The target is a DUF2195 family protein from Pseudomonas, or possibly one domain of it. The site is a set of β-strands and their neighbouring loops, which a 63-residue minibinder meets with its N-terminal loop, first strand and first helix.

Target sequence: MLRTRLLVCLCLLSPLACSAEDIRLDNELADCAAVRLAPLAVQGNLATVEGDVELSKPIGDCACFSALARYTSSVEVEGVEQVLQQGLVNLKTGGKKTLVLASDPALIQGETTILTLSCAPPL

Starting binder: GLETYDGKYLLEVPNGPKPFSKKEVKKVKKSHREFAKENKDKIKDVEFEVDGNKIYVEFILRQ

All structures and binding outcomes here come from computation, and none has been measured. Each variant is made from, and compared with, the working design, meaning the best binder so far. Target residues are labelled as such; all others belong to the binder.

## L2V + S31Y

Loop residue L2 rests on target T98. In the helix, S31 lies against target N45 and L46 and hydrogen-bonds to target N45 and the backbone of target S103. Is L2V + S31Y a good idea for binding?

Prediction: A bad idea; computed binding drops sharply. No reliable bound arrangement emerges. Tyrosine may be too bulky for serine's place, though either mutation could be responsible.

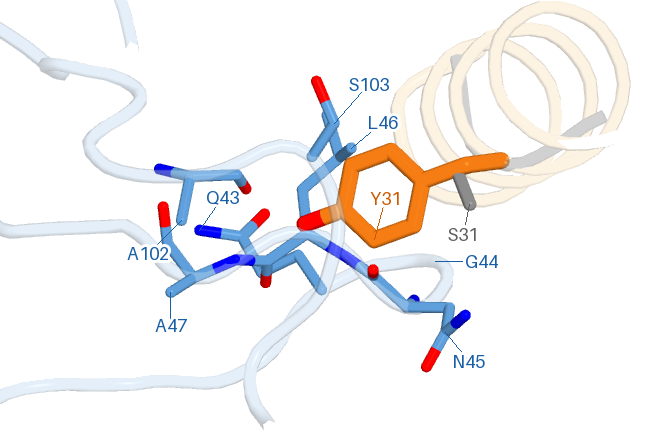
S31Y overlaid on the earlier pose near target N45, L46 and S103, with the old side chain gray, the new one orange and target residues blue. Each close-up shows one of several predicted models, with close polar atoms joined by dashes; the text counts only contacts that most of the models share.

## L10F

Strand residue L10 only grazes target G87 and L88. How does L10F compare with the working design?

Prediction: It is expected to bind about as well, and is not kept. Phenylalanine grazes the same residues, so its ring apparently finds little to grip.

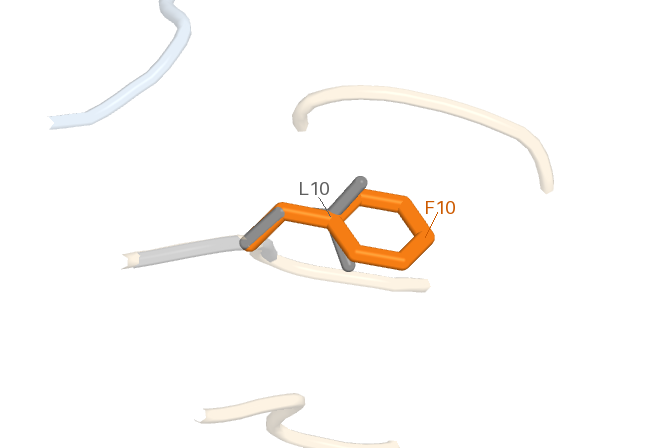
L10F, with no target residue near enough to draw.

## Y9R + K27R

On the strand, Y9 leans on target V100 and hydrogen-bonds to the backbone of target T98 and V100. Helix residue K27 forms a salt bridge with target D104. Should Y9R + K27R go forward?

Prediction: No; it seems to undermine modelled binding. R9 retains only the bond to target T98, R27 trades the salt bridge for a hydrogen bond to target S103, and L2 and T4 lose contacts. Gains elsewhere apparently cannot compensate.

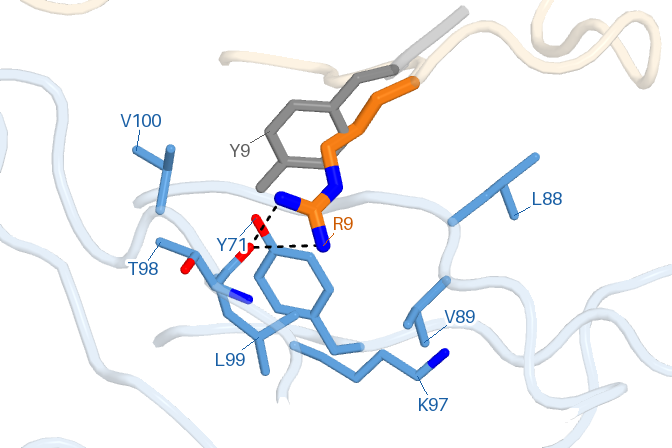
Y9R near target Y71, L88, T98 and V100.

## V28W

Helix residue V28 scarcely reaches target S103. Should V28W bind worse than the working design?

Prediction: No, computed binding is about the same, so valine stays. Tryptophan settles against target S103 and D104, but S31 loses its packing and Y9 a hydrogen bond, perhaps cancelling the gain.

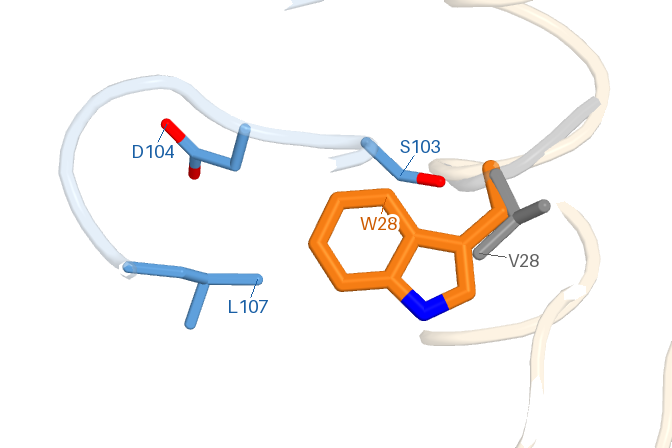
V28W beside target S103, D104 and L107.

## V13K

Strand residue V13 brushes target L84, Q85 and S103. Is V13K a good idea or a bad one?

Prediction: Bad; expected affinity falls, and the binder's placement becomes uncertain. Valine's faint contacts do not explain this, although its branched side chain generally suits strands better than lysine's does.

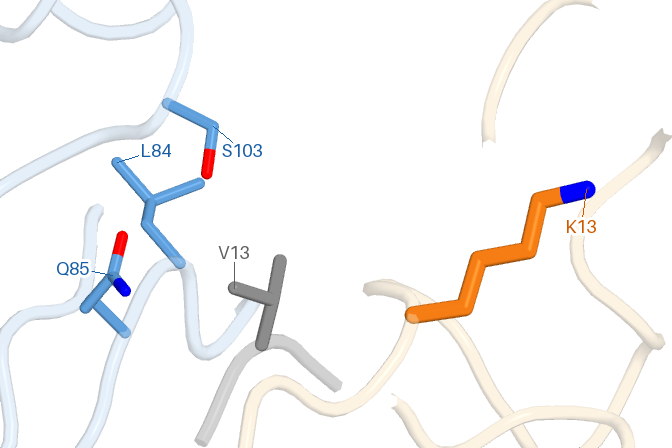
V13K overlaid on the earlier pose near target L84, Q85 and S103.

## H32I

From the helix, H32 presses against target L46. How does H32I bind by comparison?

Prediction: Far more weakly in the model, with no dependable placement. A hydrophobic neighbour does not guarantee that isoleucine fits; histidine's flat shape or polarity may be needed.

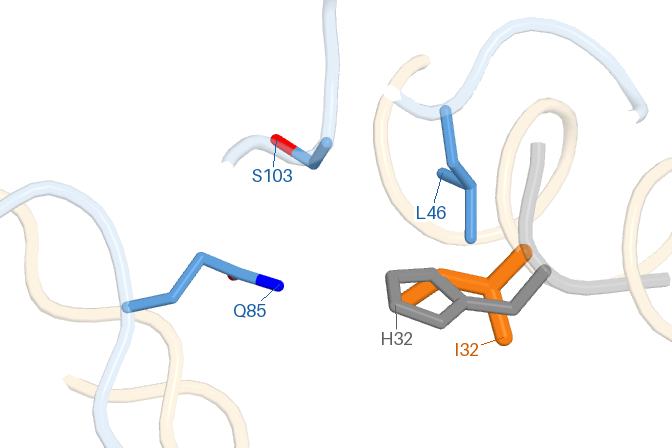
H32I among target L46, Q85 and S103.

## H32M + F35R

H32 and F35, a helical turn apart, both touch target L46, and F35 also meets target Q43. Is H32M + F35R worth carrying forward?

Prediction: No; it is expected to undermine binding severely. No convincing complex forms. Replacing both rings with flexible chains, one charged, may uncover target L46, but their separate effects cannot be read here.

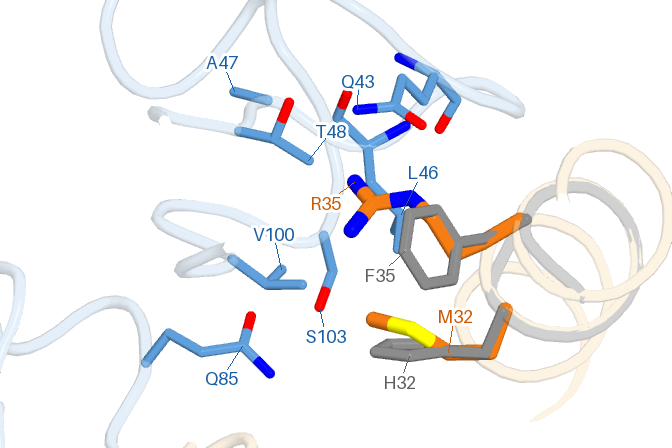
H32M + F35R overlaid on the earlier pose near target Q43, L46 and Q85.

## E3A

Loop residue E3 makes only glancing contact with target N90. Would E3A weaken binding?

Prediction: No, modelled binding is about level, and the working design stands. Alanine touches target V89, and Y5, Y9 and L10 gain contacts while T4 and S31 lose some, plausibly an even trade.

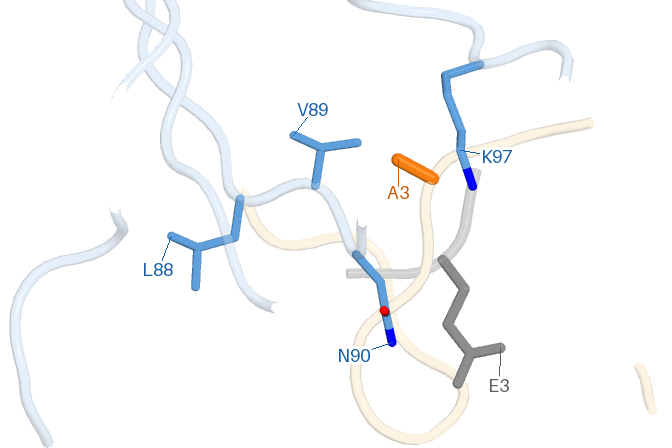
E3A near target L88, V89 and N90, with the old binder overlaid on the new pose.

## Y5K + Y9F

Loop residue Y5 has no steady partner, whereas Y9 bonds to the backbone of target T98 and V100 and rests on the latter. Is Y5K + Y9F a good move?

Prediction: A bad one; computed binding drops. K5 only skims target L68 and N90. F9, lacking the hydroxyl, loses tyrosine's hydrogen bonds and sits loosely. That is a likely cause, though Y5K may contribute.

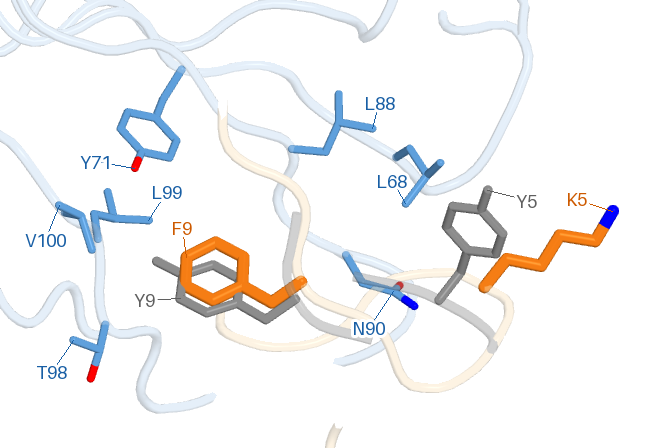
Y5K + Y9F near target L68, Y71, N90, T98 and V100.

## T4V

In the loop, T4 touches target L88 and hydrogen-bonds to that residue's backbone, while its own backbone bonds to target N90. How does T4V compare?

Prediction: It is expected to bind much like the working design, which stays. Similarly shaped valine preserves everything but the bond to target L88, suggesting that the hydroxyl is dispensable.

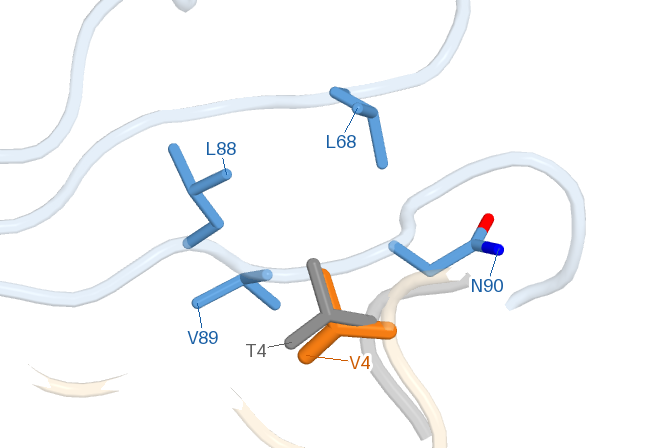
T4V beside target L68, L88, V89 and N90.

## Y9W

Consider Y9 again, with its ring on target V100 and its bonds to the backbone of target T98 and V100. Should Y9W go forward?

Prediction: Yes; it boosts modelled binding and joins the working design. Tryptophan gives up those bonds but lies across both target residues. H32 also gains a hydrogen bond to target Q85, while N39 loses one to target Q43. The broader ring probably repays the missing hydroxyl in a way phenylalanine may not.

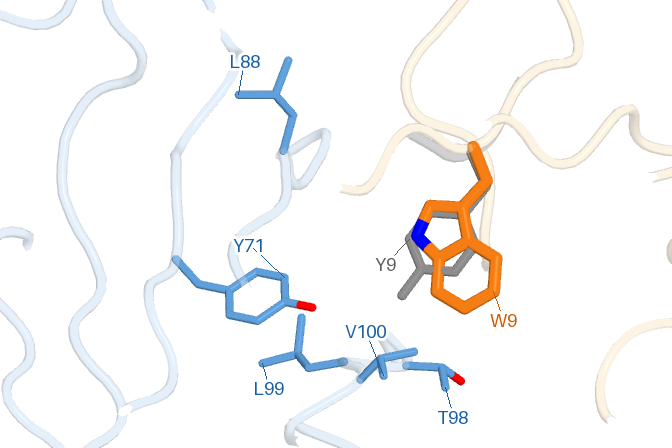
Y9W near target Y71, L88, T98 and V100.

## L2F

Back in the loop, L2 sits against target T98. Should L2F bind worse than the working design, which now carries W9?

Prediction: No, it is expected to bind far better, and F2 is kept. The ring rests on target T98, G1 gains a backbone hydrogen bond to that residue, and Y5 reaches target L68. A flat aromatic face may seat the whole loop more firmly.

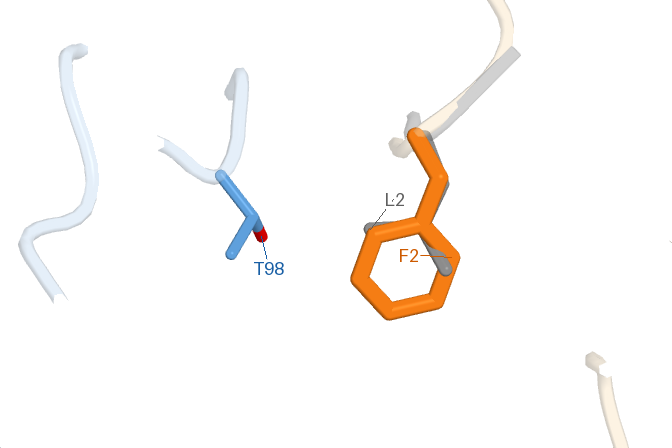
L2F beside target T98.

## F35K

The ring of F35 extends from the helix onto target Q43 and L46. F35K: good idea or bad?

Prediction: Bad; computed binding falls steeply, leaving no trustworthy bound structure. Charged, flexible lysine is probably a poor cover for the target's leucine.

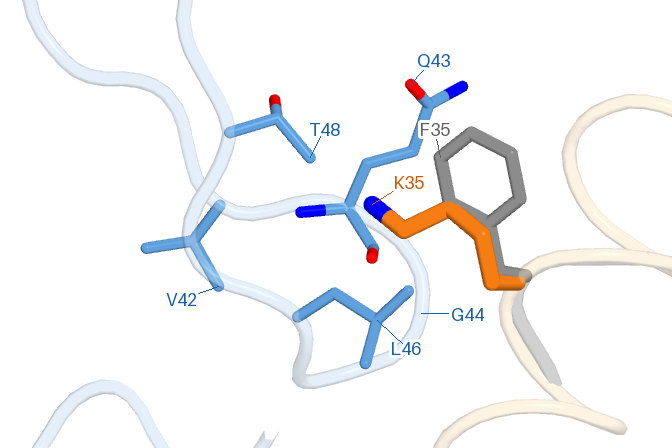
F35K overlaid on the earlier pose near target Q43, L46 and T48.

## F35Q

Glutamine offers an uncharged replacement for F35 against target Q43 and L46. How does F35Q fare?

Prediction: It binds far more weakly in the model, again without a settled position. Charge alone therefore seems an insufficient explanation; the missing hydrophobic ring is likelier.

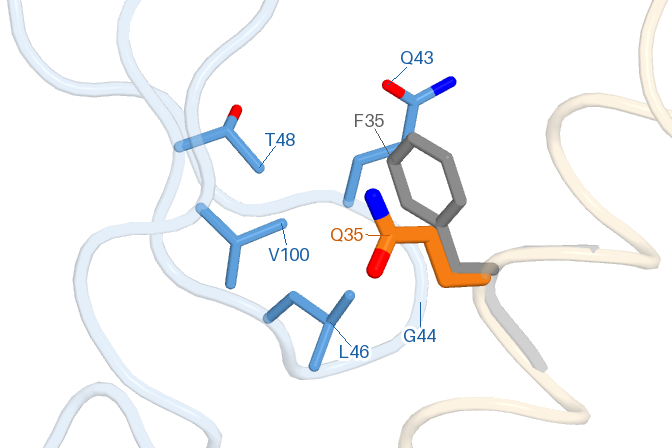
F35Q overlaid on the earlier pose near target Q43, L46 and V100.

## L10M + F35T

L10 now shares a backbone hydrogen bond with target L88, and F35 still covers target Q43 and L46. Does L10M + F35T deserve a place?

Prediction: No; expected binding suffers greatly, and the binder cannot be placed reliably. Losing the ring is the natural suspect, given the other F35 variants, although L10M is not tested alone.

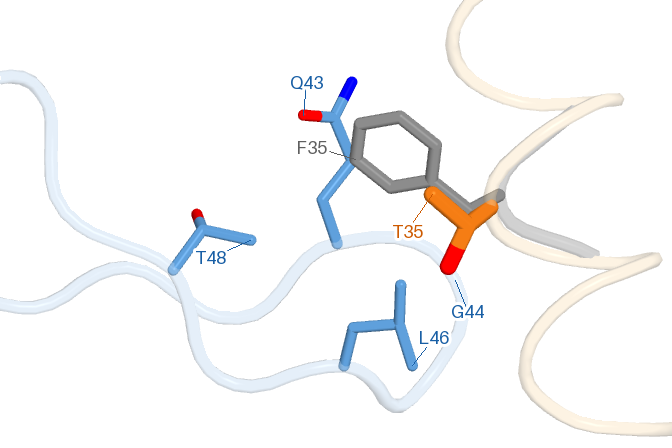
F35T overlaid on the earlier pose near target Q43, L46 and T48.

## E12Q + P14N

On the strand, E12 forms a salt bridge with target R70 and pairs backbones with target Q86. P14 lies against target V83, L84 and Q85. Would E12Q + P14N bind worse?

Prediction: No, computed binding improves, and both mutations are kept. Q12 loses the salt bridge but holds its backbone bond. N14 touches target V83 and adds a backbone bond to target L84, while L10 settles onto target L88. Asparagine has the backbone NH that proline lacks, so it may extend the strand pairing, though neither mutation can be credited alone.

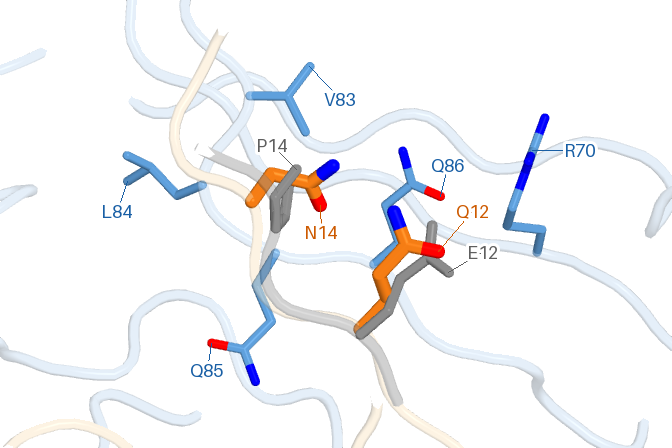
E12Q + P14N near target R70, V83, L84, Q85 and Q86.

## W9Y + N14P

W9 spans target T98 and V100, while N14 touches target V83 and bonds to target L84. Is restoring the starting residues with W9Y + N14P a good idea?

Prediction: A bad idea; modelled binding drops greatly. Tyrosine recovers its bonds to the target backbone and adds one to target Y71, but tryptophan's packing and the bond to target L84 disappear. Together, those seem worth more than tyrosine's polar contacts.

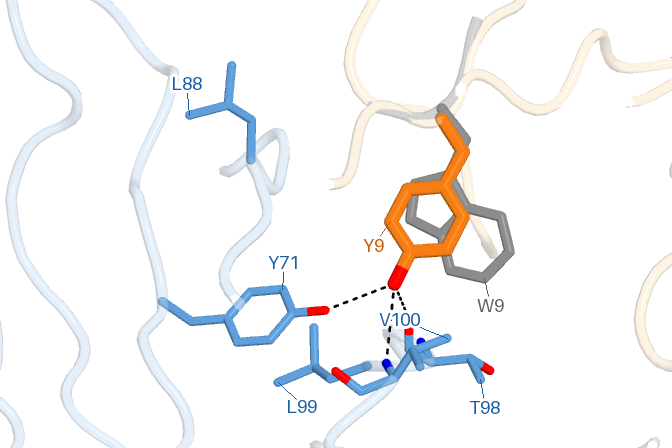
W9Y near target Y71, L88, T98 and V100.

## E34P

Helix residue E34 leans on target G44. How does E34P compare with the working design?

Prediction: It is expected to bind more weakly. Proline hardly reaches target G44 and N45, S31 slips off target L46, and Y5 off target L68. Unable to donate a backbone hydrogen bond, proline probably distorts the helix.

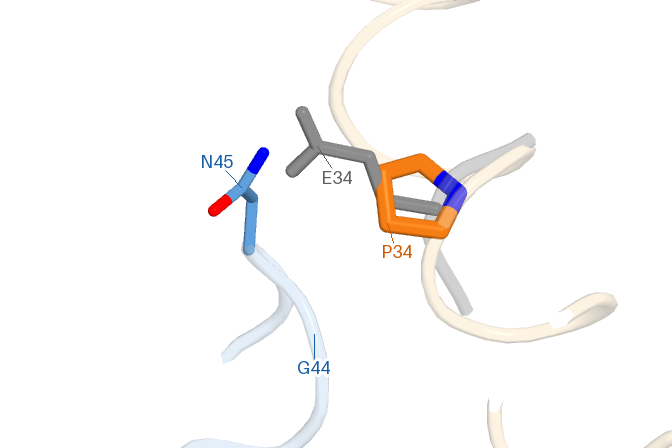
E34P beside target G44 and N45.

## What this target wants

The best design overall carries L2F + Y9W + E12Q + P14N. Its interface is modelled with confidence, and it is predicted to bind far better than the start.

Final binder: GFETYDGKWLLQVNNGPKPFSKKEVKKVKKSHREFAKENKDKIKDVEFEVDGNKIYVEFILRQ

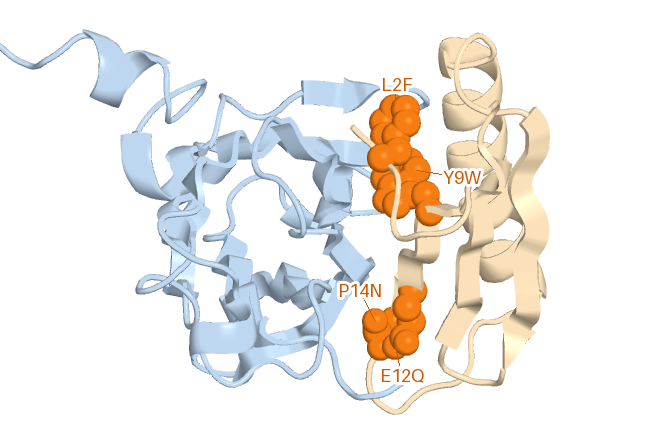
The final complex, with the target pale blue, the binder pale orange and side chains that differ from the start as orange spheres.

The predictions favor a binder strand that pairs its backbone with the target's, joining L10, Q12 and N14 to target L88, Q86 and L84. Beside it they favor large aromatic side chains: phenylalanine at position 2 on target T98, and tryptophan at position 9 across target T98 and V100.

On the helix, they favor keeping the group around target L46: phenylalanine at 35, histidine at 32, which also bonds to target Q85, and, less certainly, a small polar residue at 31. They argue against polar or charged replacements for F35, isoleucine at 32, lysine at 13, and proline at 34 and probably 14. Extra bulk at 10 or 28 brings no clear predicted gain, while the charge of E3 and the hydroxyl of T4 appear optional.